Today's target is a DUF971 domain-containing protein from Planctomycetota, and the binder is a nanobody. The site poses a mixed problem. Part of it is a strand whose backbone can pair with a binder's backbone, part is a greasy patch, and around these sit lysines and an arginine that carry positive charge. A good binder has to satisfy all of that at once, with loops that hold their shape. Everything you hear about structure and binding comes from computation; none of it is measured, so take each effect as likely but unverified.

Here are the two chains, each numbered straight along the sequence as shown, not by an antibody scheme.

Target sequence: MNDVLPTKLQKEAGLIRIHWSDGHESLHPYKSLRNACPCAGCKEEAHKPPNPFRILKPSEIAPLEVTQIDPVGRYAYRITWADGHNTGIFRLDYIRSLCQCPNCLPGKPG

Starting nanobody: QVQLQESGGGLVQPGGSLRLSCAASGTDYFLLNEGWYRQAPGKERELVASIDLLGEIKYAESVEGRFTISRDNVKNTLYLQMNSLKPEDTAMYYCRDEDSGSWGQGTQVTVSS

The two are predicted to dock like this:
């Protein structure tokens, strides 16, 4: 309940490694993290039918990078992407659930 | 590895203000866990203000209400806004990366009439 908290947010090529107080290290490739953005705008886009003729947005062309992470209260982070997108508030439990390490992926053991 | 450089110190009259800066470079992590410390001659280095990885801010009782810690993550720079300065605030001020334990070289603040 309490107290599995981040202790370090490590930068790696194309991903963020988060160290947690329970010793786990969660892995967050930028693409997976971006696709999991919980903001209202990203949720609306996820529900739209595919349109193969649409004009690509600048964010779809630009390199996918996290440029800034800001704490929100004591329960979440705001993530700013290189294209300026920063409307997603990622709760700590939500971020933890997104881990892509072998131990957290379906079909582990790890 | 992490390199910290303080600036913004100087001589100021009682009641004056200064803003200290601490520029950081050389990290392979998001630097979110930092503090400002001070050391007067003949005294132990003491915590003045800190901000942790979840954004919780703490101040020494002697500076609360007068000093404000903040961070510009685009510039990778930590700030200490010091208002209503008193002679007892005279000290060498250091920033610290709490994750690596690294210190800057310090910037002198002198409050004198």
């Amino acid at each position: 309940m309490n107290d599995v908290l981040p202790t370090k947010l490590q930068k790696e090529a194309g991903l963020i490694r988060i160290h947690w107080s329970d010793g786990h290290e969660s892995l967050h490739p930028y693409k997976s993290l971006r696709n999991a953005c919980p903001c209202a705008g990203c949720k609306e886009e996820a529900h739209k039918p595919p349109n193969p003729f649409r004009i690509l947005k600048p964010s779809e062309i630009a390199p996918l990078e996290v440029t800034q992470i800001d704490p929100v209260g004591r329960y979440a982070y705001r993530i700013t992407w290189a294209d300026g997108h920063n409307t997603g508030i990622f709760r700590l439990d939500y971020i933890r659930s997104l881990c892509q390490c072998p131990n957290c992926l379906p079909g582990k053991p790890g | 590895q992490v390199q910290l450089q303080e600036s913004g110190g100087g001589l100021v009259q009682p009641g004056g203000s200064l803003r200290l800066s601490c520029a950081a470079s050389g990290t392979d992590y998001f630097l979110l866990n930092e503090g400002w410390y001070r050391q007067a001659p003949g005294k132990e280095r003491e915590l003045v203000a800190s901000i942790d990885l979840l954004g919780e801010i703490k101040y020494a009782e002697s500076v609360e209400g007068r000093f404000t810690i903040s961070r510009d993550n685009v510039k990778n720079t930590l700030y200490l806004q010091m208002n209503s300065l008193k002679p007892e605030d005279t000290a060498m001020y250091y920033c610290r990366d709490e994750d690596s334990g690294s210190w800057g070289q310090g910037t002198q603040v002198t409050v004198s009439s």

On the target, the strand runs through T7, K8, L9, Q10 and K11, just after a loop holding L5 and P6. The greasy patch includes I16, I69, Y77 and L92. The charges to watch are K8, K11 and R74. On the nanobody, the first CDR loop lies along the strand: D28 and F30 pair backbone to backbone with K11 and L9, and the F30 ring sits among L9, K11, I16, V66 and I69. In the second CDR loop, L53 and L54 cover the L5 to K8 stretch. This is our first parent sequence.

## Mutant 1: D28E and L53Y

We begin with an edit in each of two loops. D28 pairs with K11 of the target through backbone alone. L53 rests against P6, T7 and K8, and its backbone hydrogen-bonds to Y77. The edits lengthen an acid by one carbon and swap a greasy chain for a larger ring with a hydroxyl.

Predicted binding is much weaker, and the parent sequence stays. The model finds no reliable placement for either new side chain, so there are no new contacts to compare. Tyrosine's extra bulk at 53 may be hard to fit, but the edits come together and neither can be blamed alone.

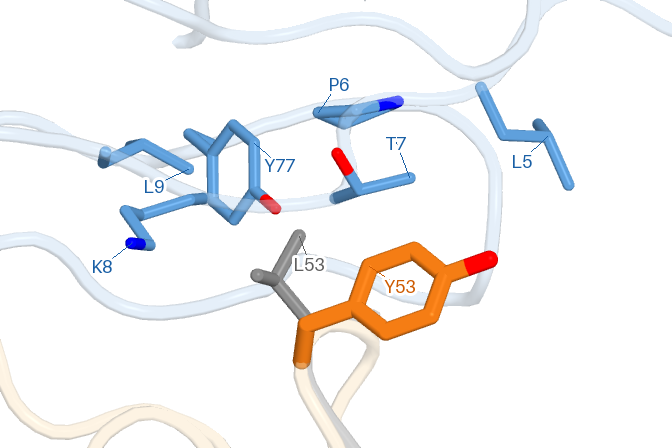
Close-up of the L53Y edit near target residues P6, T7, K8 and Y77, with the old side chain in gray, the new one in orange and the target in blue. Each close-up shows one of several predicted models, with close polar atoms joined by dashes; a bond that most other predictions lack is treated as absent in the text.

## Mutant 2: T27W and F30L

Now we stay in the first loop. T27 only grazes K11. F30 is the ring in the greasy patch, touching L9, K11, I16, V66 and I69 while its backbone pairs with L9. One edit adds a large ring; the other removes one.

This pair is predicted to diminish binding, and we keep the parent sequence. W27 finds no lasting partner on the target. L30 keeps the backbone pairing and still reaches K11, I16 and I69, but loses its side-chain contact with L9 and V66. The whole pose shifts too. Leucine is smaller than phenylalanine and probably fills the patch less well, though the tryptophan may share the blame.

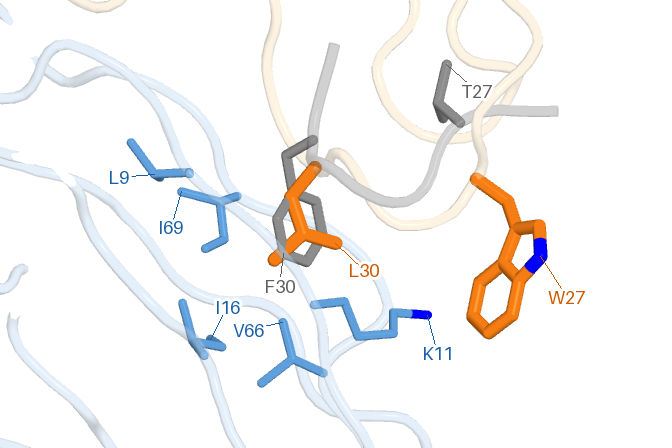
Close-up of the F30L and T27W edits beside target residues L9, K11, I16, V66 and I69.

## Mutant 3: Y29A

A single edit this time. Y29 sits between D28 and F30 and lies against K8 of the target. Alanine strips it back to a stub.

Predicted binding is weaker, so the parent sequence is unchanged. A29 touches nothing steadily, and its neighbor suffers as well: F30 loses both its backbone hydrogen bond and its contact with L9. The likely reading is that the large tyrosine side chain helps hold this stretch of loop against the strand.

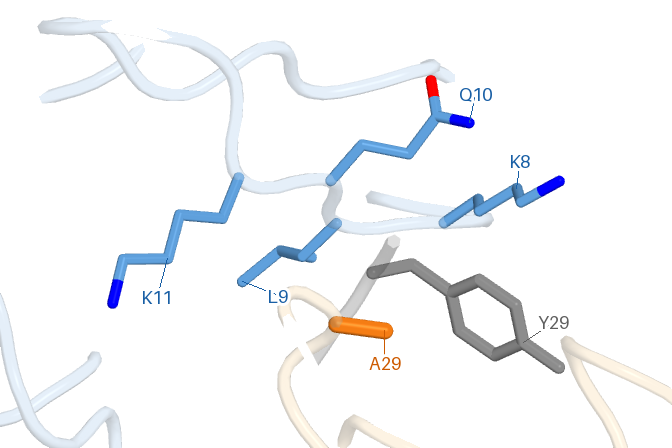
Close-up of the Y29A edit, with target residues K8, L9, Q10 and K11.

## Mutant 4: L31I and L32I

We move to the tip of the same loop. L31 makes no lasting contact with the target, and L32 only brushes L9, I69 and Y77. Both become isoleucine, which has the same size and greasiness but carries its branch closer to the backbone.

Predicted binding is stronger, and this mutant becomes the new parent sequence. I31 now settles against L9, I69 and Y77, while I32 has no steady contact. Around them, D28 and F30 reach Q10, and L54 reaches Y77. There are losses too: L53 and L54 leave P6, and N73 leaves Q68. The gain plausibly comes from I31 filling the greasy patch, but the edits are not tested apart.

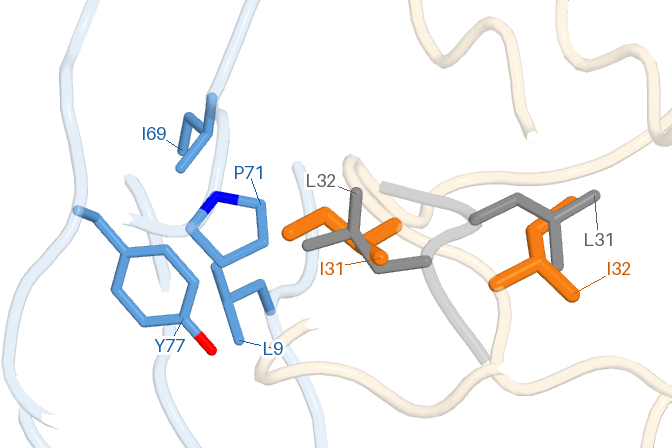
Close-up of the L31I and L32I edits near target residues L9, I69, P71 and Y77.

## Mutant 5: G55Y and E56S

Next, the second loop. G55 lies close to P71 with little real contact. E56 forms a salt bridge with R74, negative against positive. The edits put a large ring at 55 and a small, neutral hydroxyl at 56.

The pair is predicted to diminish binding, and the parent sequence holds. Y55 does gain contact with P71, as does I31, and L53 regains P6. But S56 has only a faint touch on R74, D28 lets go of Q10, and V74 of the nanobody lets go of Q68. Losing the charge pairing with R74 is a sensible explanation, though Y55 could contribute.

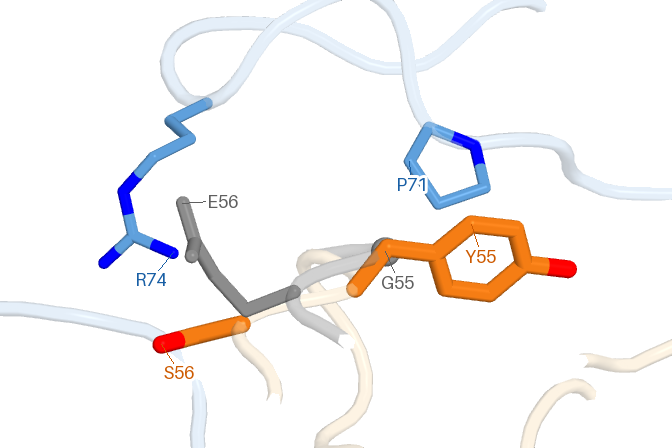
Close-up of the G55Y and E56S edits with target residues P71 and R74.

## Mutant 6: D28N and Y29F

These two edits are tiny in size. In the current parent sequence, D28 hydrogen-bonds to Q10 and keeps its backbone pairing with K11; Y29 hydrogen-bonds to K8 and touches K8 and Q10. Asparagine removes the negative charge, and phenylalanine removes the hydroxyl.

Predicted binding drops sharply, and we go back to the parent sequence. N28 retains only the backbone pairing. F29 still touches K8 and Q10 but has no hydrogen bond, and L54 picks up P6. The lost polar contacts fit the result, although we cannot say which edit matters more.

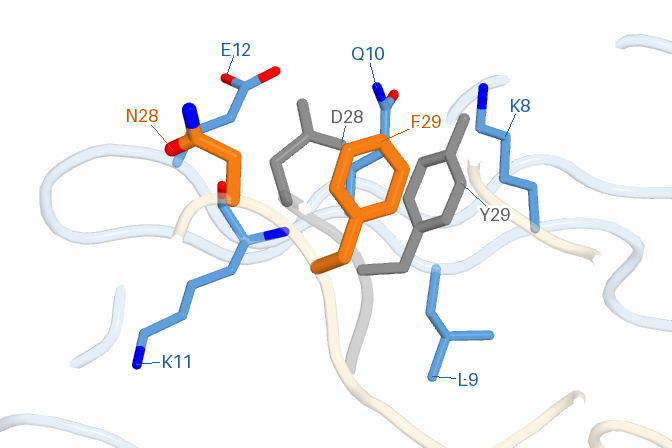
Close-up of the Y29F and D28N edits, with target residues K8, L9, Q10 and K11 among those drawn.

## Mutant 7: L53T

We return to position 53 with a single edit. Here L53 touches T7, and its backbone hydrogen-bonds to Y77. Threonine is smaller and brings a hydroxyl.

The edit is predicted to boost binding, and it gives us a new parent sequence. The T53 side chain hydrogen-bonds to the backbone of P6 and also to Y77, the original backbone bond to Y77 survives, and T53 touches P6, T7 and L9. Elsewhere I31 gains backbone pairing with L9, I32 meets K8, and D28 moves from Q10 to K11, while F30 also leaves Q10. The likely reason is that a small polar side chain can bond where leucine cannot. Notice that the D28 bond to Q10, missing in the last mutant, is missing here too, so it seems dispensable.

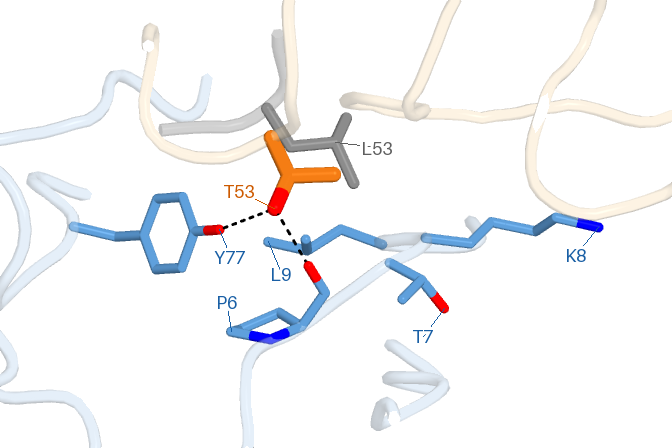
Close-up of the L53T edit, showing target residues P6, T7, K8, L9 and Y77.

## Mutant 8: F30W

Back to the greasy patch. F30 still sits among L9, K11, I16, V66 and I69, with its backbone paired to L9. Tryptophan is a larger aromatic.

Predicted binding is essentially unchanged, so the parent sequence is retained. W30 keeps the backbone pairing and contact with L9, K11, V66 and I69; it gives up I16 and gains T67 and Q68. The patch appears to accept either large aromatic ring.

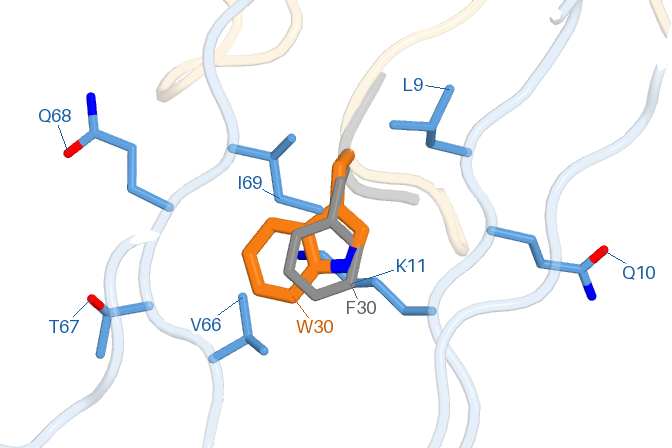
Close-up of the F30W edit surrounded by target residues that include L9, K11, V66, T67, Q68 and I69.

## Mutant 9: F30Q and D99Y

Now F30 changes again, along with a residue in the third CDR loop. F30 has the contacts we have just seen. D99 hydrogen-bonds to T7 and forms a salt bridge with K8. Glutamine puts a polar chain in the greasy patch, and tyrosine takes away the negative charge.

Predicted binding is far weaker, and the parent sequence remains. Neither new side chain gets a dependable placement, so the contacts cannot tell us more. Both changes run against the local chemistry, polar against greasy and neutral against charged, but their shares cannot be separated.

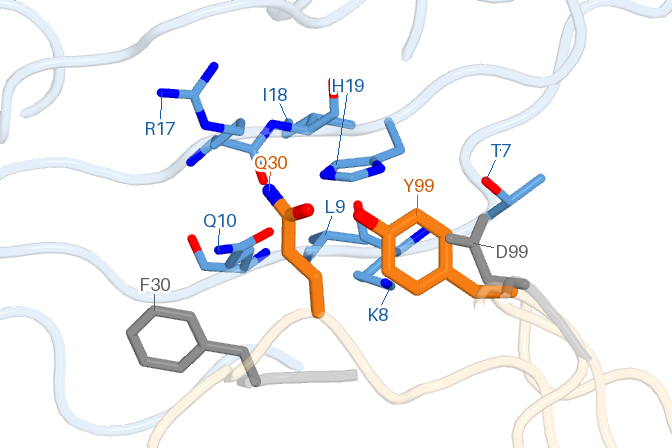
The F30Q and D99Y variant laid onto the earlier design's pose, near target residues T7, K8, L9 and Q10.

## Mutant 10: N33R and L54F

These edits sit at the end of the first loop and in the second. N33 touches T7 and pairs with it backbone to backbone. L54 touches R74, Y77 and L92. Arginine is long and positive; phenylalanine trades a greasy chain for a greasy ring.

The pair is predicted to diminish binding severely, and we keep the parent sequence. F54 holds all of its old partners and adds L5 and P6, yet R33 keeps only a slight touch on T7 and loses the backbone pairing. A large side chain at 33 may push the loop off the strand, though the effect of F54 is not isolated.

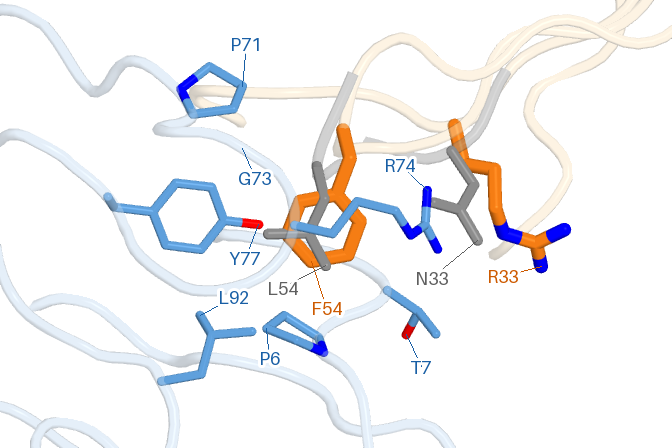
Close-up of the L54F and N33R edits by target residues P6, T7, R74, Y77 and L92.

## Mutant 11: N33F

Here position 33 changes alone. N33 has the same backbone pairing and contact with T7 as before. Phenylalanine is large like arginine, but greasy and uncharged.

Predicted binding is again much weaker, and the parent sequence stands. F33 has no steady contact, so the pairing with T7 is gone. I32 leaves K8, and T53 loses its touch on L9 and its side-chain bond to Y77. Since a charged and a greasy replacement both do badly, size is the likelier problem.

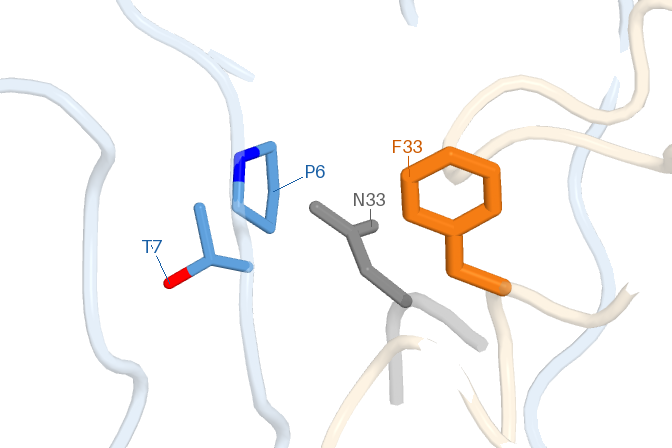
Close-up of the N33F edit next to target residues P6 and T7.

## Mutant 12: Y29F and D52S

Y29 now only skims L9, Q10 and K11; its earlier hydrogen bond to K8 is absent from this parent sequence. D52, in the second loop, forms a salt bridge with R74. The edits remove a hydroxyl and a negative charge.

Predicted binding falls a long way, so nothing carries forward. The nanobody sits differently on the target, with F29 against T7 and S52 touching nothing steadily. Serine cannot replace the charge pairing with R74, which probably hurts, but the paired edit leaves that unproven.

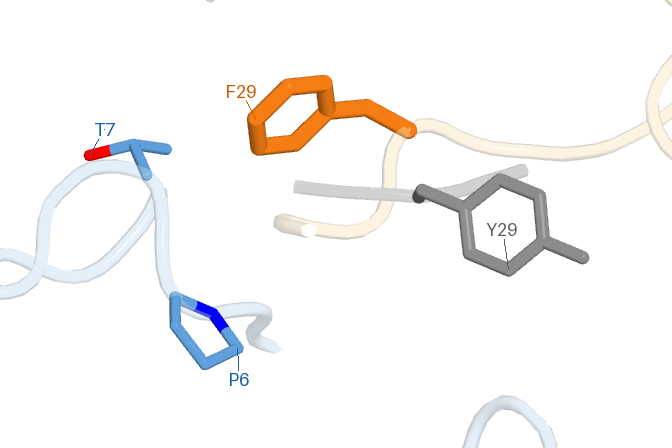
Close-up of the Y29F edit, the old binder laid onto the new pose, with target residues P6 and T7.

## Mutant 13: F30Q and L54W

F30 meets glutamine again, this time beside an edit at L54, which touches R74, Y77 and L92. Tryptophan is much bulkier than leucine.

Predicted binding is far weaker, and the parent sequence is kept. As with the earlier glutamine mutant, the new side chains have no trustworthy placement. A polar chain in the greasy patch is a reasonable suspect, as is the bulk at 54.

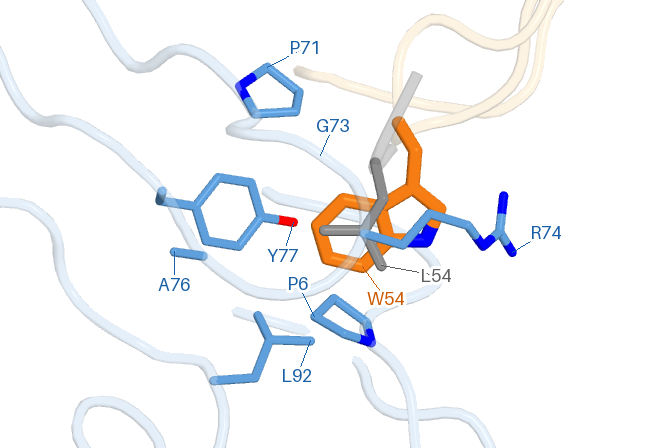
Close-up of the L54W edit around target residues P6, P71, R74, Y77 and L92.

## Mutant 14: D99I

Position 99 now changes alone. D99 bonds to T7 and pairs its charge with K8. Isoleucine is greasy and neutral.

The edit is predicted to diminish binding, and the parent sequence stays. I99 still touches K8 but has neither the bond to T7 nor the salt bridge. The first loop also loosens: I31 loses its backbone pairing with L9, I32 leaves K8, and D28 leaves K11. Small gains at P6, D70 and P71 do not make up for this. The missing negative charge opposite K8 is the likely cause.

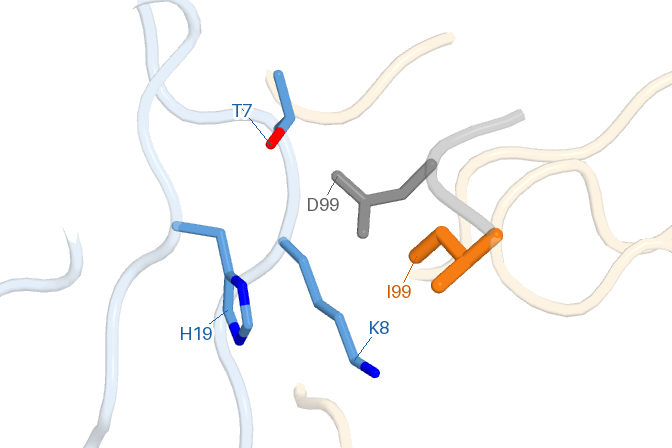
Close-up of the D99I edit with target residues T7, K8 and H19.

## Mutant 15: T27A

T27 has no steady contact with the target in this parent sequence. Alanine removes its hydroxyl and a little bulk.

Predicted binding is nonetheless far weaker, and we keep threonine. A27 touches nothing either, yet the nanobody takes up a different pose. The contacts do not explain why.

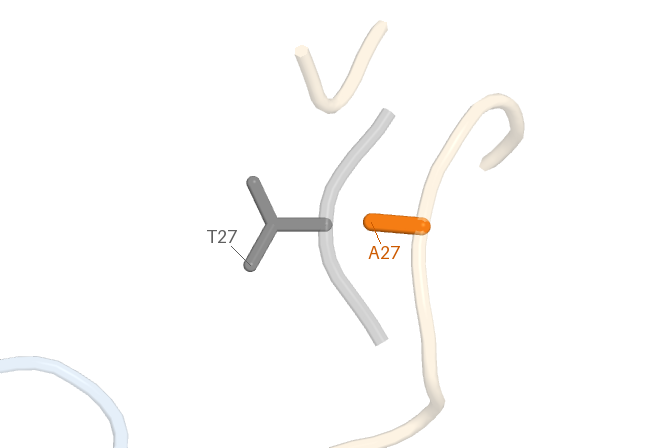
Close-up of the T27A edit, the old binder laid onto the new pose, with no target residue near enough to be drawn.

## Mutant 16: D28E and D99N

Two acids change together. D28 touches K11 and pairs with its backbone; D99 bonds to T7 and pairs with K8. Glutamate keeps the charge but is longer, while asparagine keeps the size but is neutral.

Predicted binding is much weaker, and the parent sequence holds. The pose is different, with E28 against L5 and N99 against P71, so both old sets of contacts are gone. Loss of the charge at 99 fits what isoleucine shows there, but E28 may matter as well.

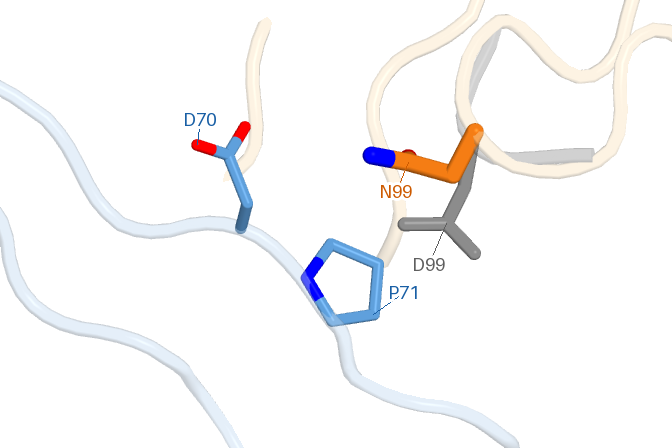
Close-up of the D99N edit, the old binder laid onto the new pose, with target residues D70 and P71.

## Mutant 17: T53L and L54F

This mutant restores leucine at 53 and places phenylalanine at 54. T53 bonds to P6 and Y77 and touches T7 and L9; L54 touches R74, Y77 and L92.

The pair is predicted to diminish binding strongly, leaving the parent sequence in place. L53 touches P6, T7 and K8 and keeps only its backbone bond to Y77. F54 again adds L5 and P6. Meanwhile F30 loses contact with L9, I31 loses its backbone pairing there, and I32 leaves K8. Losing threonine's side-chain bonds is a likely part of the cause.

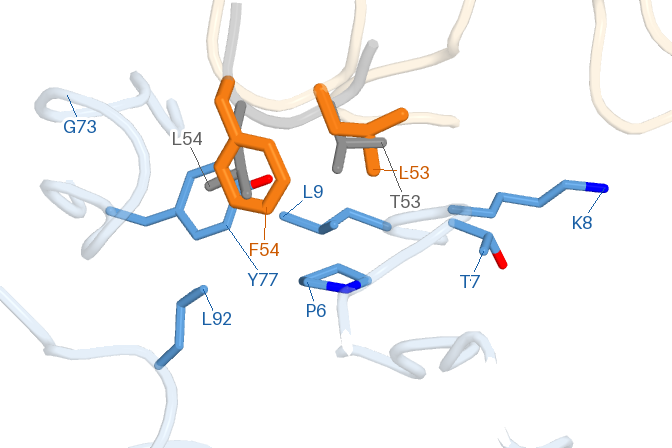
Close-up of the L54F and T53L edits, with target residues P6, T7, K8, L9, Y77 and L92 in view.

## Mutant 18: D99H

One more edit at D99, with its bond to T7 and its salt bridge to K8. Histidine is a ring that can be neutral or positive, never negative.

Predicted binding is far weaker, and aspartate stays. H99 has no reliable placement, so there are no contacts to read. Losing the negative charge beside K8 is again the simplest explanation.

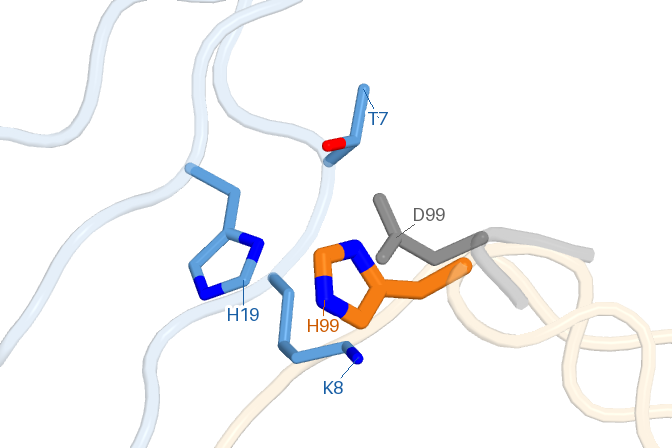
The D99H variant laid onto the earlier design's pose, near target residues T7, K8 and H19.

## Mutant 19: Y29Q

Last, Y29, which lightly touches L9, Q10 and K11. Glutamine is polar but has no ring.

Predicted binding is weaker, and the parent sequence is unchanged. Q29 does reach K8, but D28 swings from K11 back to Q10, F30 touches Q10 again, I31 loses its backbone pairing with L9, and I32 leaves K8. Without the aromatic ring, the loop probably settles less well along the strand.

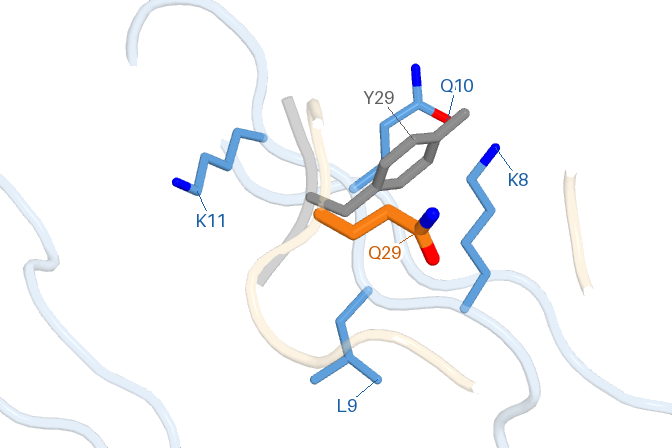
Close-up of the Y29Q edit, with target residues K8, L9, Q10 and K11.

## Where we finish

The best design overall is the mutant made by L53T, which also carries L31I and L32I. Its predicted binding is far stronger than that of the starting nanobody.

Final sequence: QVQLQESGGGLVQPGGSLRLSCAASGTDYFIINEGWYRQAPGKERELVASIDTLGEIKYAESVEGRFTISRDNVKNTLYLQMNSLKPEDTAMYYCRDEDSGSWGQGTQVTVSS

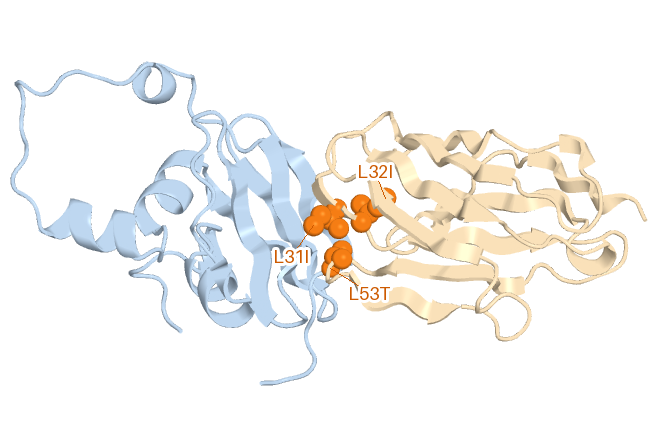
The whole final complex, with the target in pale blue, the nanobody in pale orange and the side chains that differ from the start as orange spheres.

## What this target wants from a binder

The predictions favor a first loop that lies along the target's strand, its backbone paired with T7, L9 and K11. At 30, they favor a large aromatic in the greasy patch: phenylalanine and tryptophan do equally well, while leucine and glutamine appear only in weaker pairs. At 31 and 32, isoleucines beat leucines as a pair. At 33, keep the compact asparagine and avoid large side chains. At 29, keep tyrosine; alanine and glutamine are each weaker alone, and phenylalanine is tested only in company. Keep T27 as well, even though its contacts don't say why.

Acids belong opposite the positive charges. D99 facing K8 has the clearest support, since isoleucine and histidine each weaken predicted binding alone. D52 and E56 facing R74 make the same chemical sense, but their evidence comes from paired edits, as does the case for leaving D28 alone.

In the second loop, the predictions favor a small side chain with a hydroxyl at 53, where threonine bonds to P6 and Y77. At 54, leucine is the safer choice: larger rings there appear only in much weaker pairs, even when they touch more of the target. That is a useful habit to take away: ask whether a new contact leaves the strand pairing and the charge pairs intact before counting it as a gain.